Refining a minibinder against the nitrite reductase small subunit

The target is the small subunit of nitrite reductase (NADH) from Actinomycetes.

Target sequence: MHTAEIQLAHQGAWHTVCRYGDLLPGRGVAVLLDGEQIALFRDRAGGLYAVQNYDPFSDAYVLSRGITGSRGEVPVVFSPMYKQAFDLRTGSCLDEETAPDGTPARLLVWPVRVAPPAAR

Starting binder: SFLEDFMSLLYEIVELAEEIDSKLNAKIYSTKVSMIEDSEVKSIKLDEDNVVILNLIDENGEPFTLEISLDAPKEEREELKLMKKLGISQ

Predicted complex (target, then binder):
Amino acid sequence: MHTAEIQLAHQGAWHTVCRYGDLLPGRGVAVLLDGEQIALFRDRAGGLYAVQNYDPFSDAYVLSRGITGSRGEVPVVFSPMYKQAFDLRTGSCLDEETAPDGTPARLLVWPVRVAPPAAR
Amino acid sequence: SFLEDFMSLLYEIVELAEEIDSKLNAKIYSTKVSMIEDSEVKSIKLDEDNVVILNLIDENGEPFTLEISLDAPKEEREELKLMKKLGISQ
């Protein structure tokens, strides 16, 4: 499990980006995939989430350093800069509909999995 | 109380980050402090994964939770140790 690979889906293929043991519950990790900075999170139930690391409200690549938690039943990451909550499943901001640049306040998200174990 | 001890830890980390001129870490941990201080704390506990779990009520009366790990990522630990050892923040 701890040496298992974490994979992101992109352009029809799975890409290894880190090991499961690199993810701590309650802390994010930033990885790169094809020029995208992606924040990965593991929740206490073993759920995995991948959202863009770029925070459109602070114009900074910081969401991997955000605070995880929930708003009601919704799993979120709170921006460490201005505290906006982003739904980890959808990337939607729960606090604002629109980012400062006029685009929808919504993070890119990626499917994420633990790679199947290698054959013995 | 555990809450008082946890808040003291967060303040200490903010002070360390400021001492070594790590503005990002200072902001990150200051944000944790402010989110807790601006809220009503319903409960706080430490789970088996070394994560502090806070159940809070915001200014509008809406419930939320924060999950804050006491474990530092390797990169954060090494940066803080190196800068403190070198005395960069004098």

Every structure and outcome here is a computed prediction, and none has been checked in the laboratory.

Round 1 takes the starting binder as the reference and puts valine in place of Ile53 and lysine in place of Leu66. Computed binding goes down sharply. In the reference, Ile53 rests against the target's Arg44, and Leu66 against its Ile67 and Phe78, whereas the variant cannot be placed reliably. A charge in that hydrophobic patch is a plausible cause, though the replacements are not tested separately.

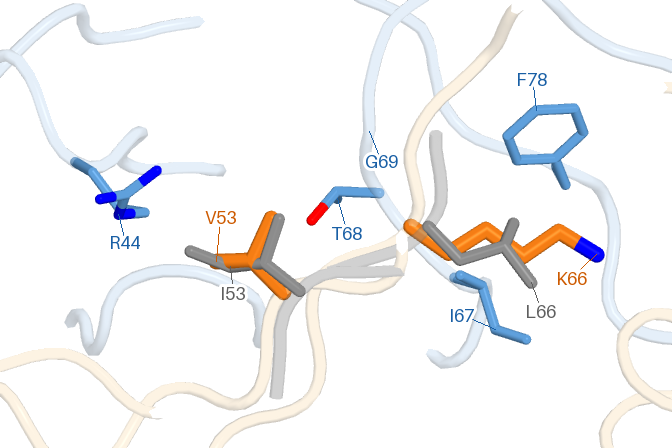
Lysine in place of Leu66 and valine in place of Ile53 near target Arg44, Ile67 and Phe78, with old side chains gray, new ones orange and target residues blue. Here and below, any dashes link polar atoms that lie close in one sampled model; the text follows the consensus of the predictions, so the two can differ.

Round 2 pairs leucine in place of Lys27 with valine in place of Ile53. The variant is predicted to bind worse. Leucine still touches target Met81 but cannot make lysine's hydrogen bond to its backbone, and the shorter valine loses target Arg44. New contacts elsewhere, including a salt bridge from binder Asp21 to target Arg65, apparently do not compensate.

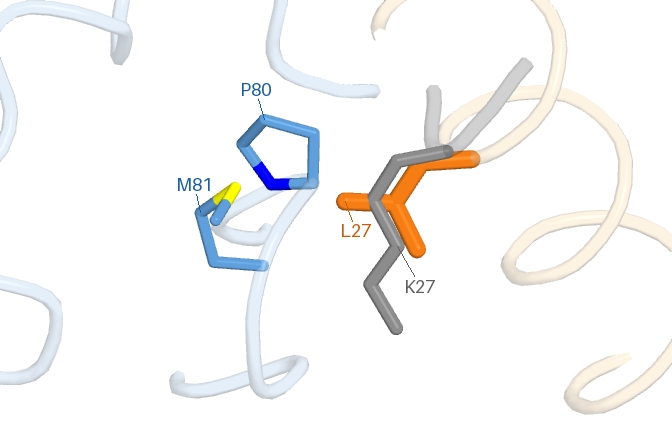
Leucine in place of Lys27, beside target Pro80 and Met81.

Round 3 tries valine in place of Thr65 and aspartate in place of Glu76. The pair is expected to enhance affinity, and the variant becomes the reference. Valine, well suited to a strand, keeps the backbone pairing with target Ser70 while giving up threonine's other hydrogen bonds to it. Asp76 loses the salt bridge to target Arg27 but keeps that to target Arg65 and now lies against it. Either replacement could account for the gain.

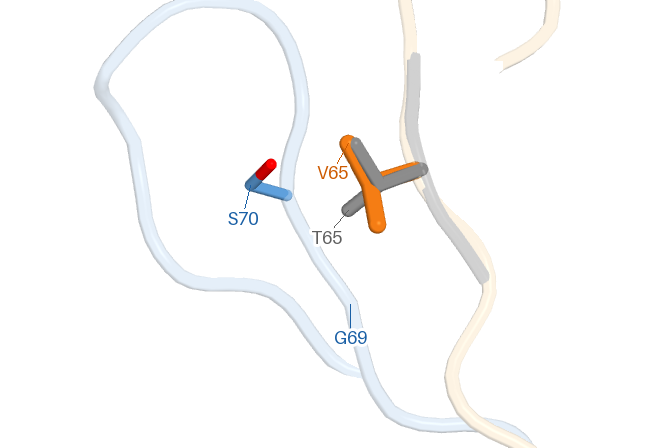
Valine in place of Thr65, beside target Gly69 and Ser70.

Round 4 puts glycine in place of Met35 and histidine in place of Asp71. Predicted affinity falls steeply. Met35 had leaned on target Phe78 and Lys83, and the backbone of Asp71 had hydrogen-bonded to target Arg27. No dependable bound arrangement emerges for the variant. Glycine may destabilize the binder's second helix, but the histidine could also be responsible.

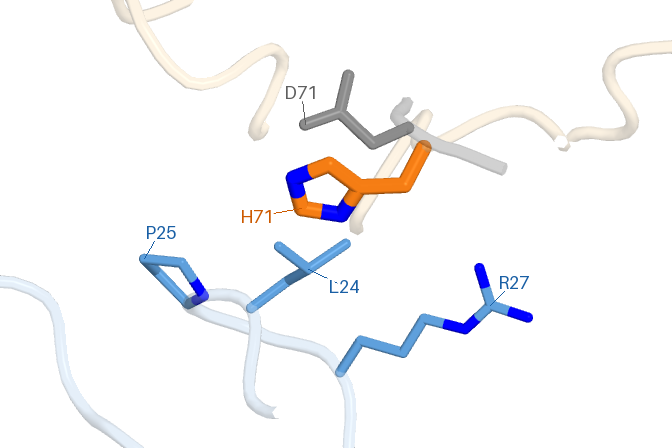
Histidine in place of Asp71, near target Leu24, Pro25 and Arg27.

With phenylalanine in place of Lys32 and valine in place of Glu79, the design in round 5 is predicted to bind much worse. Phenylalanine touches target Ile67 just as lysine does, while valine forfeits the salt bridges from Glu79 to target Arg27 and Arg65. Removing an acid near these arginines probably costs something, and the bulky ring may add to the penalty.

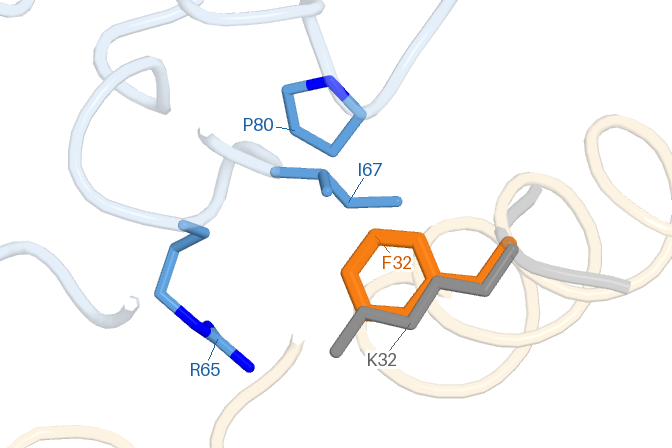
Phenylalanine in place of Lys32, near target Arg65, Ile67 and Pro80.

Round 6 brings methionine in place of Leu66 and tryptophan in place of Glu67. Computed binding is about unchanged, so the reference stays. Methionine holds target Ile67 but loses Phe78. Tryptophan keeps the backbone pairing with target Thr68 and trades the salt bridge to target Arg44 for wider packing over the target's Gly26, Asp43 and Arg44. The gains and losses may cancel.

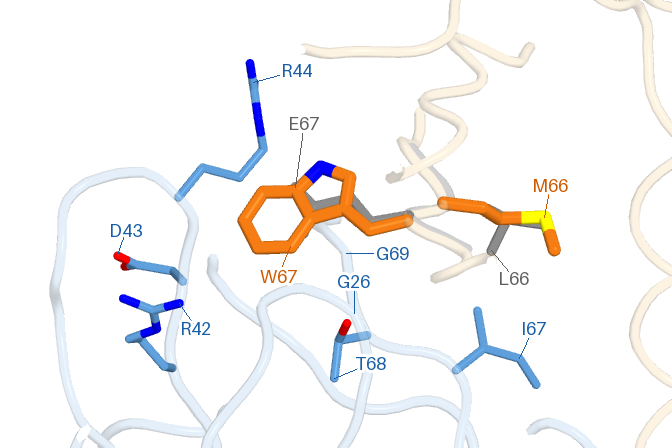
Tryptophan in place of Glu67 and methionine in place of Leu66, near target Arg44, Ile67 and Thr68.

Round 7 combines asparagine in place of Thr31 with valine in place of Glu79. This is expected to reduce affinity. Asparagine hydrogen-bonds to the target backbone at Pro80 and Met81 but lacks threonine's close fit against Pro80, and binder Lys27 loses its own bond to Met81. The salt bridges of Glu79 vanish as in round 5, which casts suspicion on valine without isolating it.

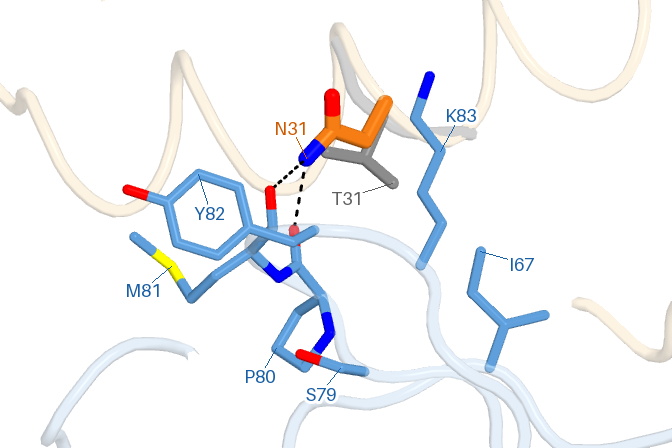
Asparagine in place of Thr31, beside target Pro80, Met81 and Lys83.

Round 8 puts glutamate in place of Lys27 and arginine in place of Lys32. Computed binding goes far down. Glutamate stays against target Met81 but cannot donate a hydrogen bond to its backbone, echoing round 2. Arginine retains the contact with target Ile67. The missing bond may contribute, although the contacts hardly explain so large a drop.

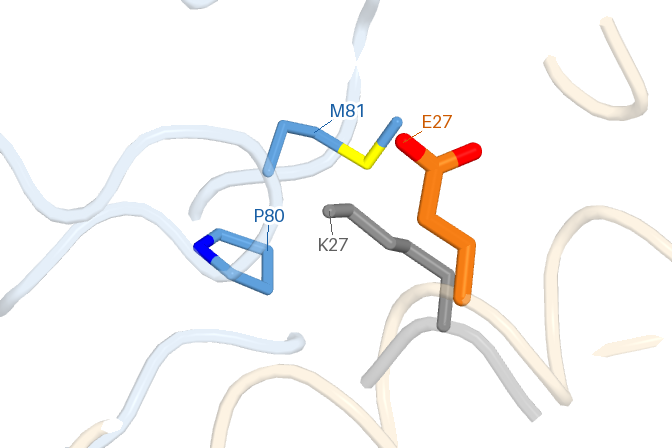
Glutamate in place of Lys27, beside target Pro80 and Met81.

Round 9 tests isoleucine in place of Met35 and tryptophan in place of Asp38. The result is predicted to bind far worse. Isoleucine touches target Lys83 but no longer Phe78, and tryptophan removes a salt bridge to Lys83 without finding a lasting contact of its own. The lost charge pair and a branched residue less suited to a helix could both matter.

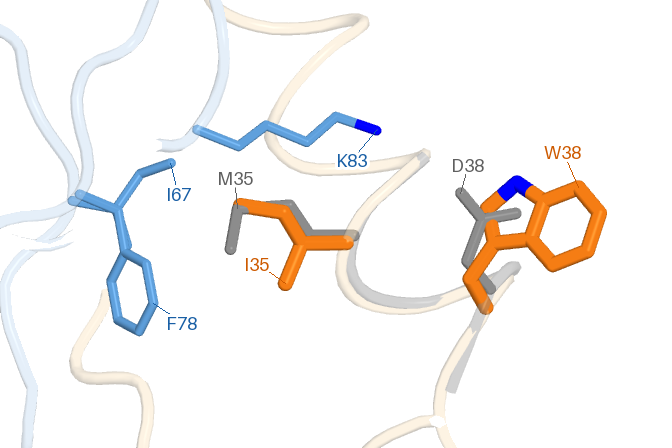
Isoleucine in place of Met35 and tryptophan in place of Asp38, near target Phe78 and Lys83.

In round 10, tyrosine in place of Ser34 and leucine in place of Phe64 leave predicted affinity about level, and neither is kept. Tyrosine gives up serine's hydrogen bond to target Lys83. Leucine lies against target Phe78, whereas phenylalanine lay against target Arg71. The serine bond therefore seems dispensable, unless the new hydrophobic contact offsets its loss.

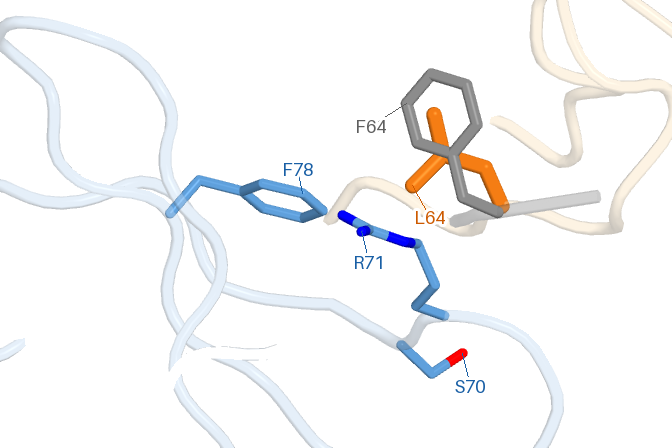
Leucine in place of Phe64, near target Arg71 and Phe78.

Round 11 uses lysine in place of Met35 and leucine in place of Glu67. Together they are expected to reduce affinity greatly. The binder now sits differently: Lys35 leaves the target's Phe78 and Lys83 for its Asp95 and Glu96, forming a salt bridge with the latter. Leu67 has no stable contact, so the salt bridge to target Arg44 and backbone pairing with target Thr68 are gone. A positive charge may be unwelcome beside Lys83.

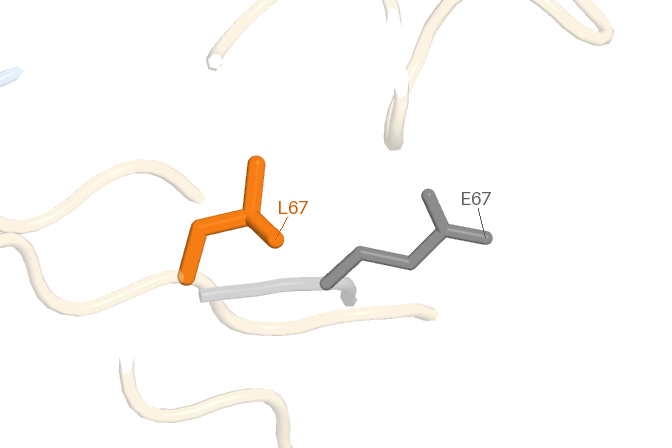
Leucine in place of Glu67, with the old binder overlaid on the new pose and no target residue near enough to draw.

Round 12 puts aspartate in place of both Asn60 and Glu67. Computed binding goes up, making this the new reference. Position 60, in a loop, has no persistent target contact before or after. Asp67 preserves the salt bridge to target Arg44 and the backbone pairing with target Thr68, while its packing shifts from the target's Thr68 and Gly69 to Arg44. The shorter acid may fit the arginine more snugly, though an indirect effect of Asp60 remains possible.

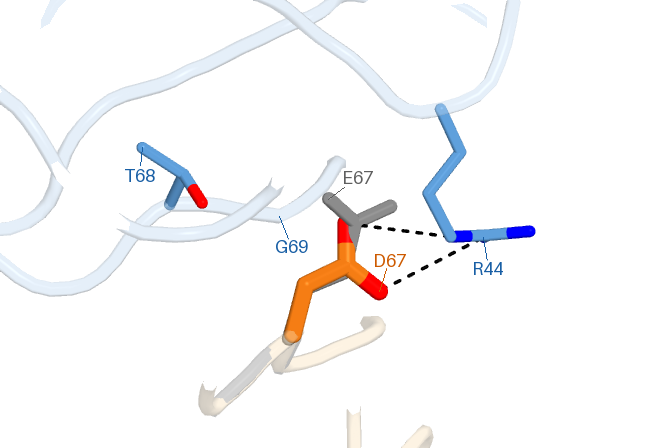
Aspartate in place of Glu67, beside target Arg44, Thr68 and Gly69.

Round 13 tries aspartate in place of Asn25 and valine in place of Pro73. The variant is predicted to bind better and takes over as the reference. At position 25, a hydrogen bond to target Arg65 becomes a salt bridge. Valine drops proline's contact with target Arg27, and other contacts rearrange, with binder Val51 reaching target Arg44 and binder Ile68 reaching target Ile67. The gain could come from the charge pair or from this resettling.

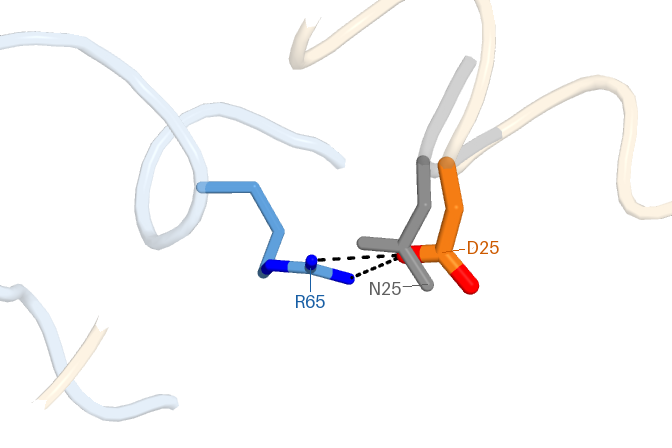
Aspartate in place of Asn25, beside target Arg65.

Round 14 introduces isoleucine in place of Lys32 and tryptophan in place of Asp47. Computed binding holds roughly steady, and the reference stands. Isoleucine maintains the contact with target Ile67, suggesting that lysine serves here through its carbon chain. Tryptophan covers target Pro25 and Arg44, where aspartate only grazed Arg44, yet the added contact brings no evident benefit.

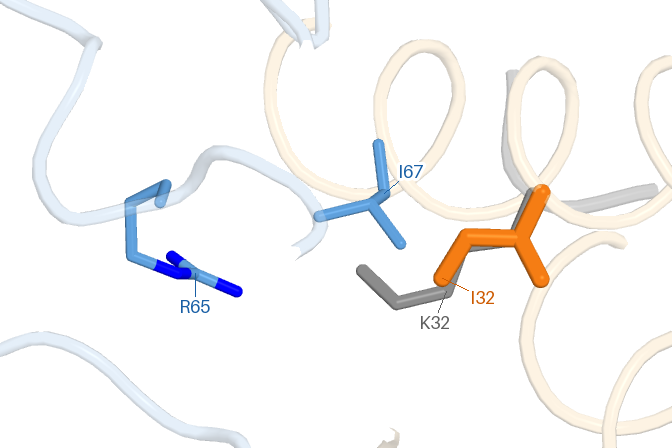
Isoleucine in place of Lys32, near target Arg65 and Ile67.

With aspartate in place of Ser34 and tyrosine in place of Phe64, the round 15 design is predicted to bind about as well as the reference and is set aside. Despite its complementary charge, aspartate merely brushes target Lys83, to which serine had hydrogen-bonded. Tyrosine meets target Phe78 as phenylalanine does in this reference, so its hydroxyl appears to add little.

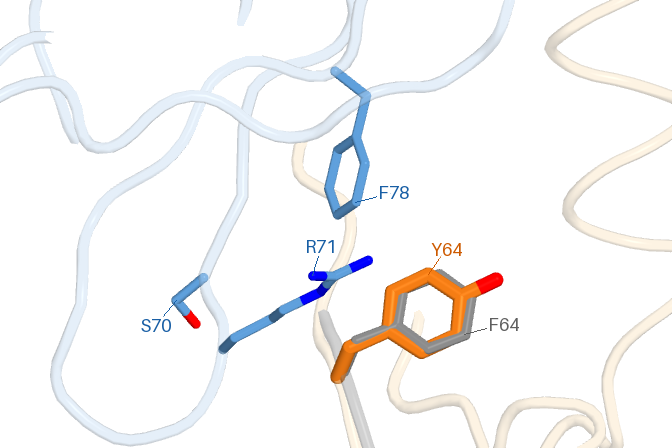
Tyrosine in place of Phe64, near target Ser70, Arg71 and Phe78.

Round 16 puts tryptophan in place of Thr31 and valine in place of Ser69. Expected affinity drops a long way. Both larger side chains touch more of the target, but the hydrogen bond from Thr31 to the backbone of target Pro80 disappears, as does the backbone pairing of Ser69 with target Gly26. Binder Lys27 also loses its bond to target Met81. The extra bulk probably pushes these partners apart.

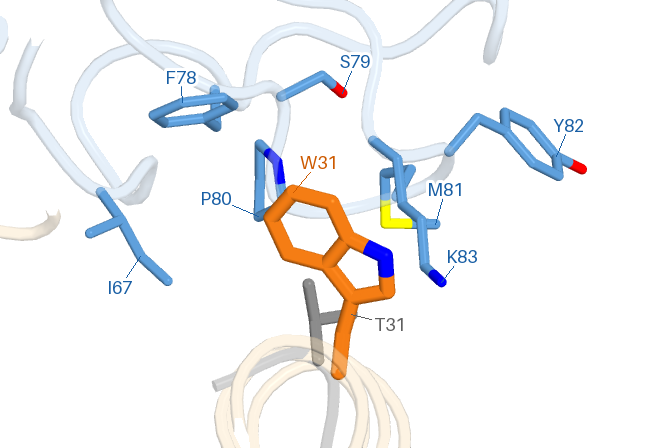
Tryptophan in place of Thr31, near target Pro80, Tyr82 and Lys83.

Round 17 pairs arginine in place of Lys27 with alanine in place of Met35. Computed binding scarcely moves, and neither is carried forward. Like lysine, arginine touches target Met81 and donates a hydrogen bond to its backbone. Alanine loses target Phe78 and only skims the target's Ile67 and Lys83. Methionine's packing thus looks less essential than earlier rounds suggest; alanine may be tolerated because it is uncharged and favors a helix.

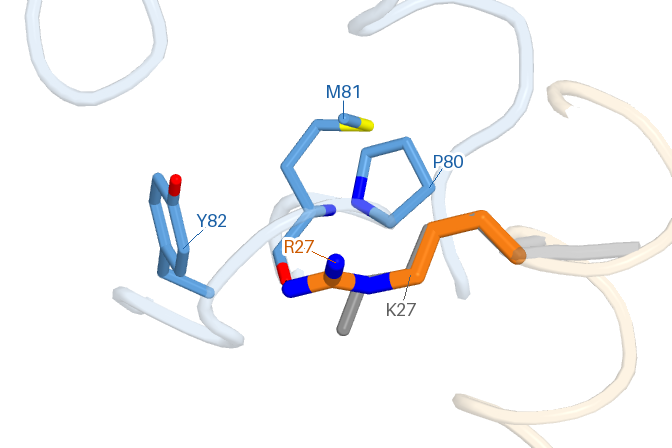
Arginine in place of Lys27, beside target Pro80, Met81 and Tyr82.

Round 18 tests asparagine in place of Asp25 and histidine in place of Lys32. Affinity is expected to stay much the same, so the reference is retained. The salt bridge to target Arg65 reverts to a hydrogen bond, and histidine keeps the contact with target Ile67. This weakens the case that Asp25 alone drives the gain in round 13, although a new hydrogen bond from binder Tyr29 to target Arg27 could mask a loss.

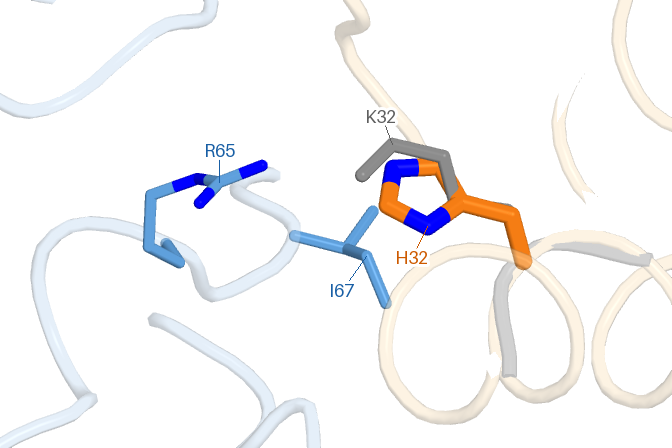
Histidine in place of Lys32, near target Arg65 and Ile67.

Round 19 puts glutamine in place of Lys32 and leucine in place of Asp67. Predicted binding is essentially unchanged, and the pair is not adopted. Glutamine still touches target Ile67. Leucine loses the salt bridge to target Arg44 but rests against it and keeps the backbone bonds to target Thr68, while binder Asp47 takes up the charge pairing. This tolerance points toward Lys35 as the likelier cause of the drop in round 11.

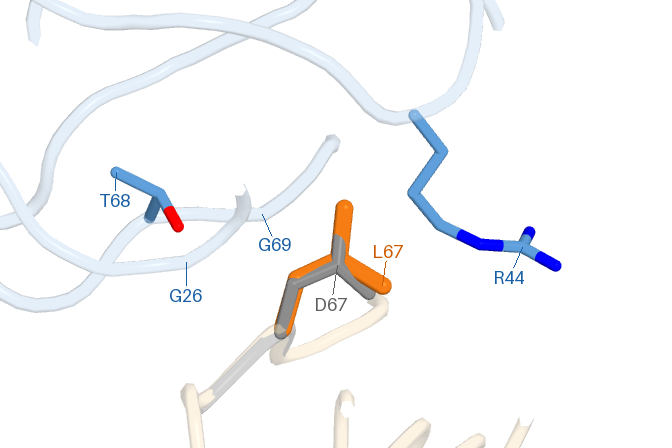
Leucine in place of Asp67, beside target Arg44, Thr68 and Gly69.

The best design overall is the reference from round 13, which is predicted to bind far better than the starting binder. It carries aspartate in place of Asn25, Asn60, Glu67 and Glu76, and valine in place of Thr65 and Pro73.

Final binder: SFLEDFMSLLYEIVELAEEIDSKLDAKIYSTKVSMIEDSEVKSIKLDEDNVVILNLIDEDGEPFVLDISLDAVKEDREELKLMKKLGISQ

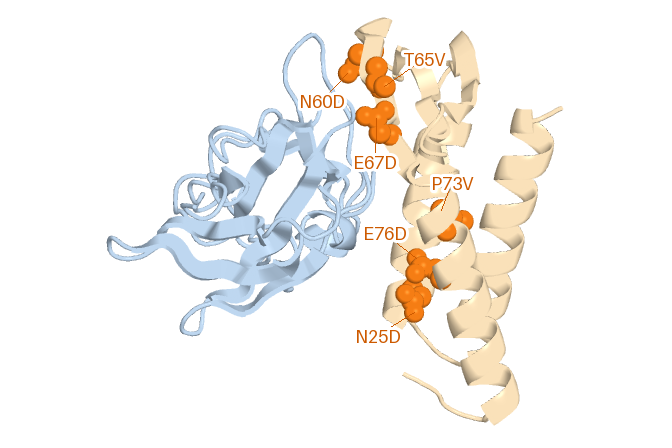
The whole final complex, with the target pale blue, the binder pale orange and side chains that differ from the start as orange spheres.

The predictions favor a binder whose third strand pairs with the target backbone, joining binder positions 65, 67 and 69 to target Ser70, Thr68 and Gly26. Valine, aspartate and serine fill these positions in the best design, though 67 can also accept leucine or tryptophan when the pairing survives. Between and beside them, positions 64, 66 and 68 suit hydrophobic side chains facing target Ile67 and Phe78.

On the binder's second helix, the predictions favor a long hydrogen-bond donor, lysine or arginine, at 27 for the backbone of target Met81, and a compact threonine at 31 for target Pro80. Position 32 tolerates lysine, isoleucine, histidine or glutamine. Around this core, acids match the target's basic residues: binder Asp25 and Asp76 meet its Arg65, Asp38 its Lys83, Asp67 its Arg44, and Glu75 its Arg27.

The choices to avoid are lysine at binder position 35 or 66, glycine or isoleucine at 35, tryptophan at 31 or 38, phenylalanine or arginine at 32, valine at 53 or 79, and loss of the donor at 27. Each is tested alongside another replacement, so these warnings remain inferences. Across the rounds, computed binding gains little from bulk that simply touches more of the target, and tends to fare best when hydrogen bonds to the target backbone stay intact and charges are complementary.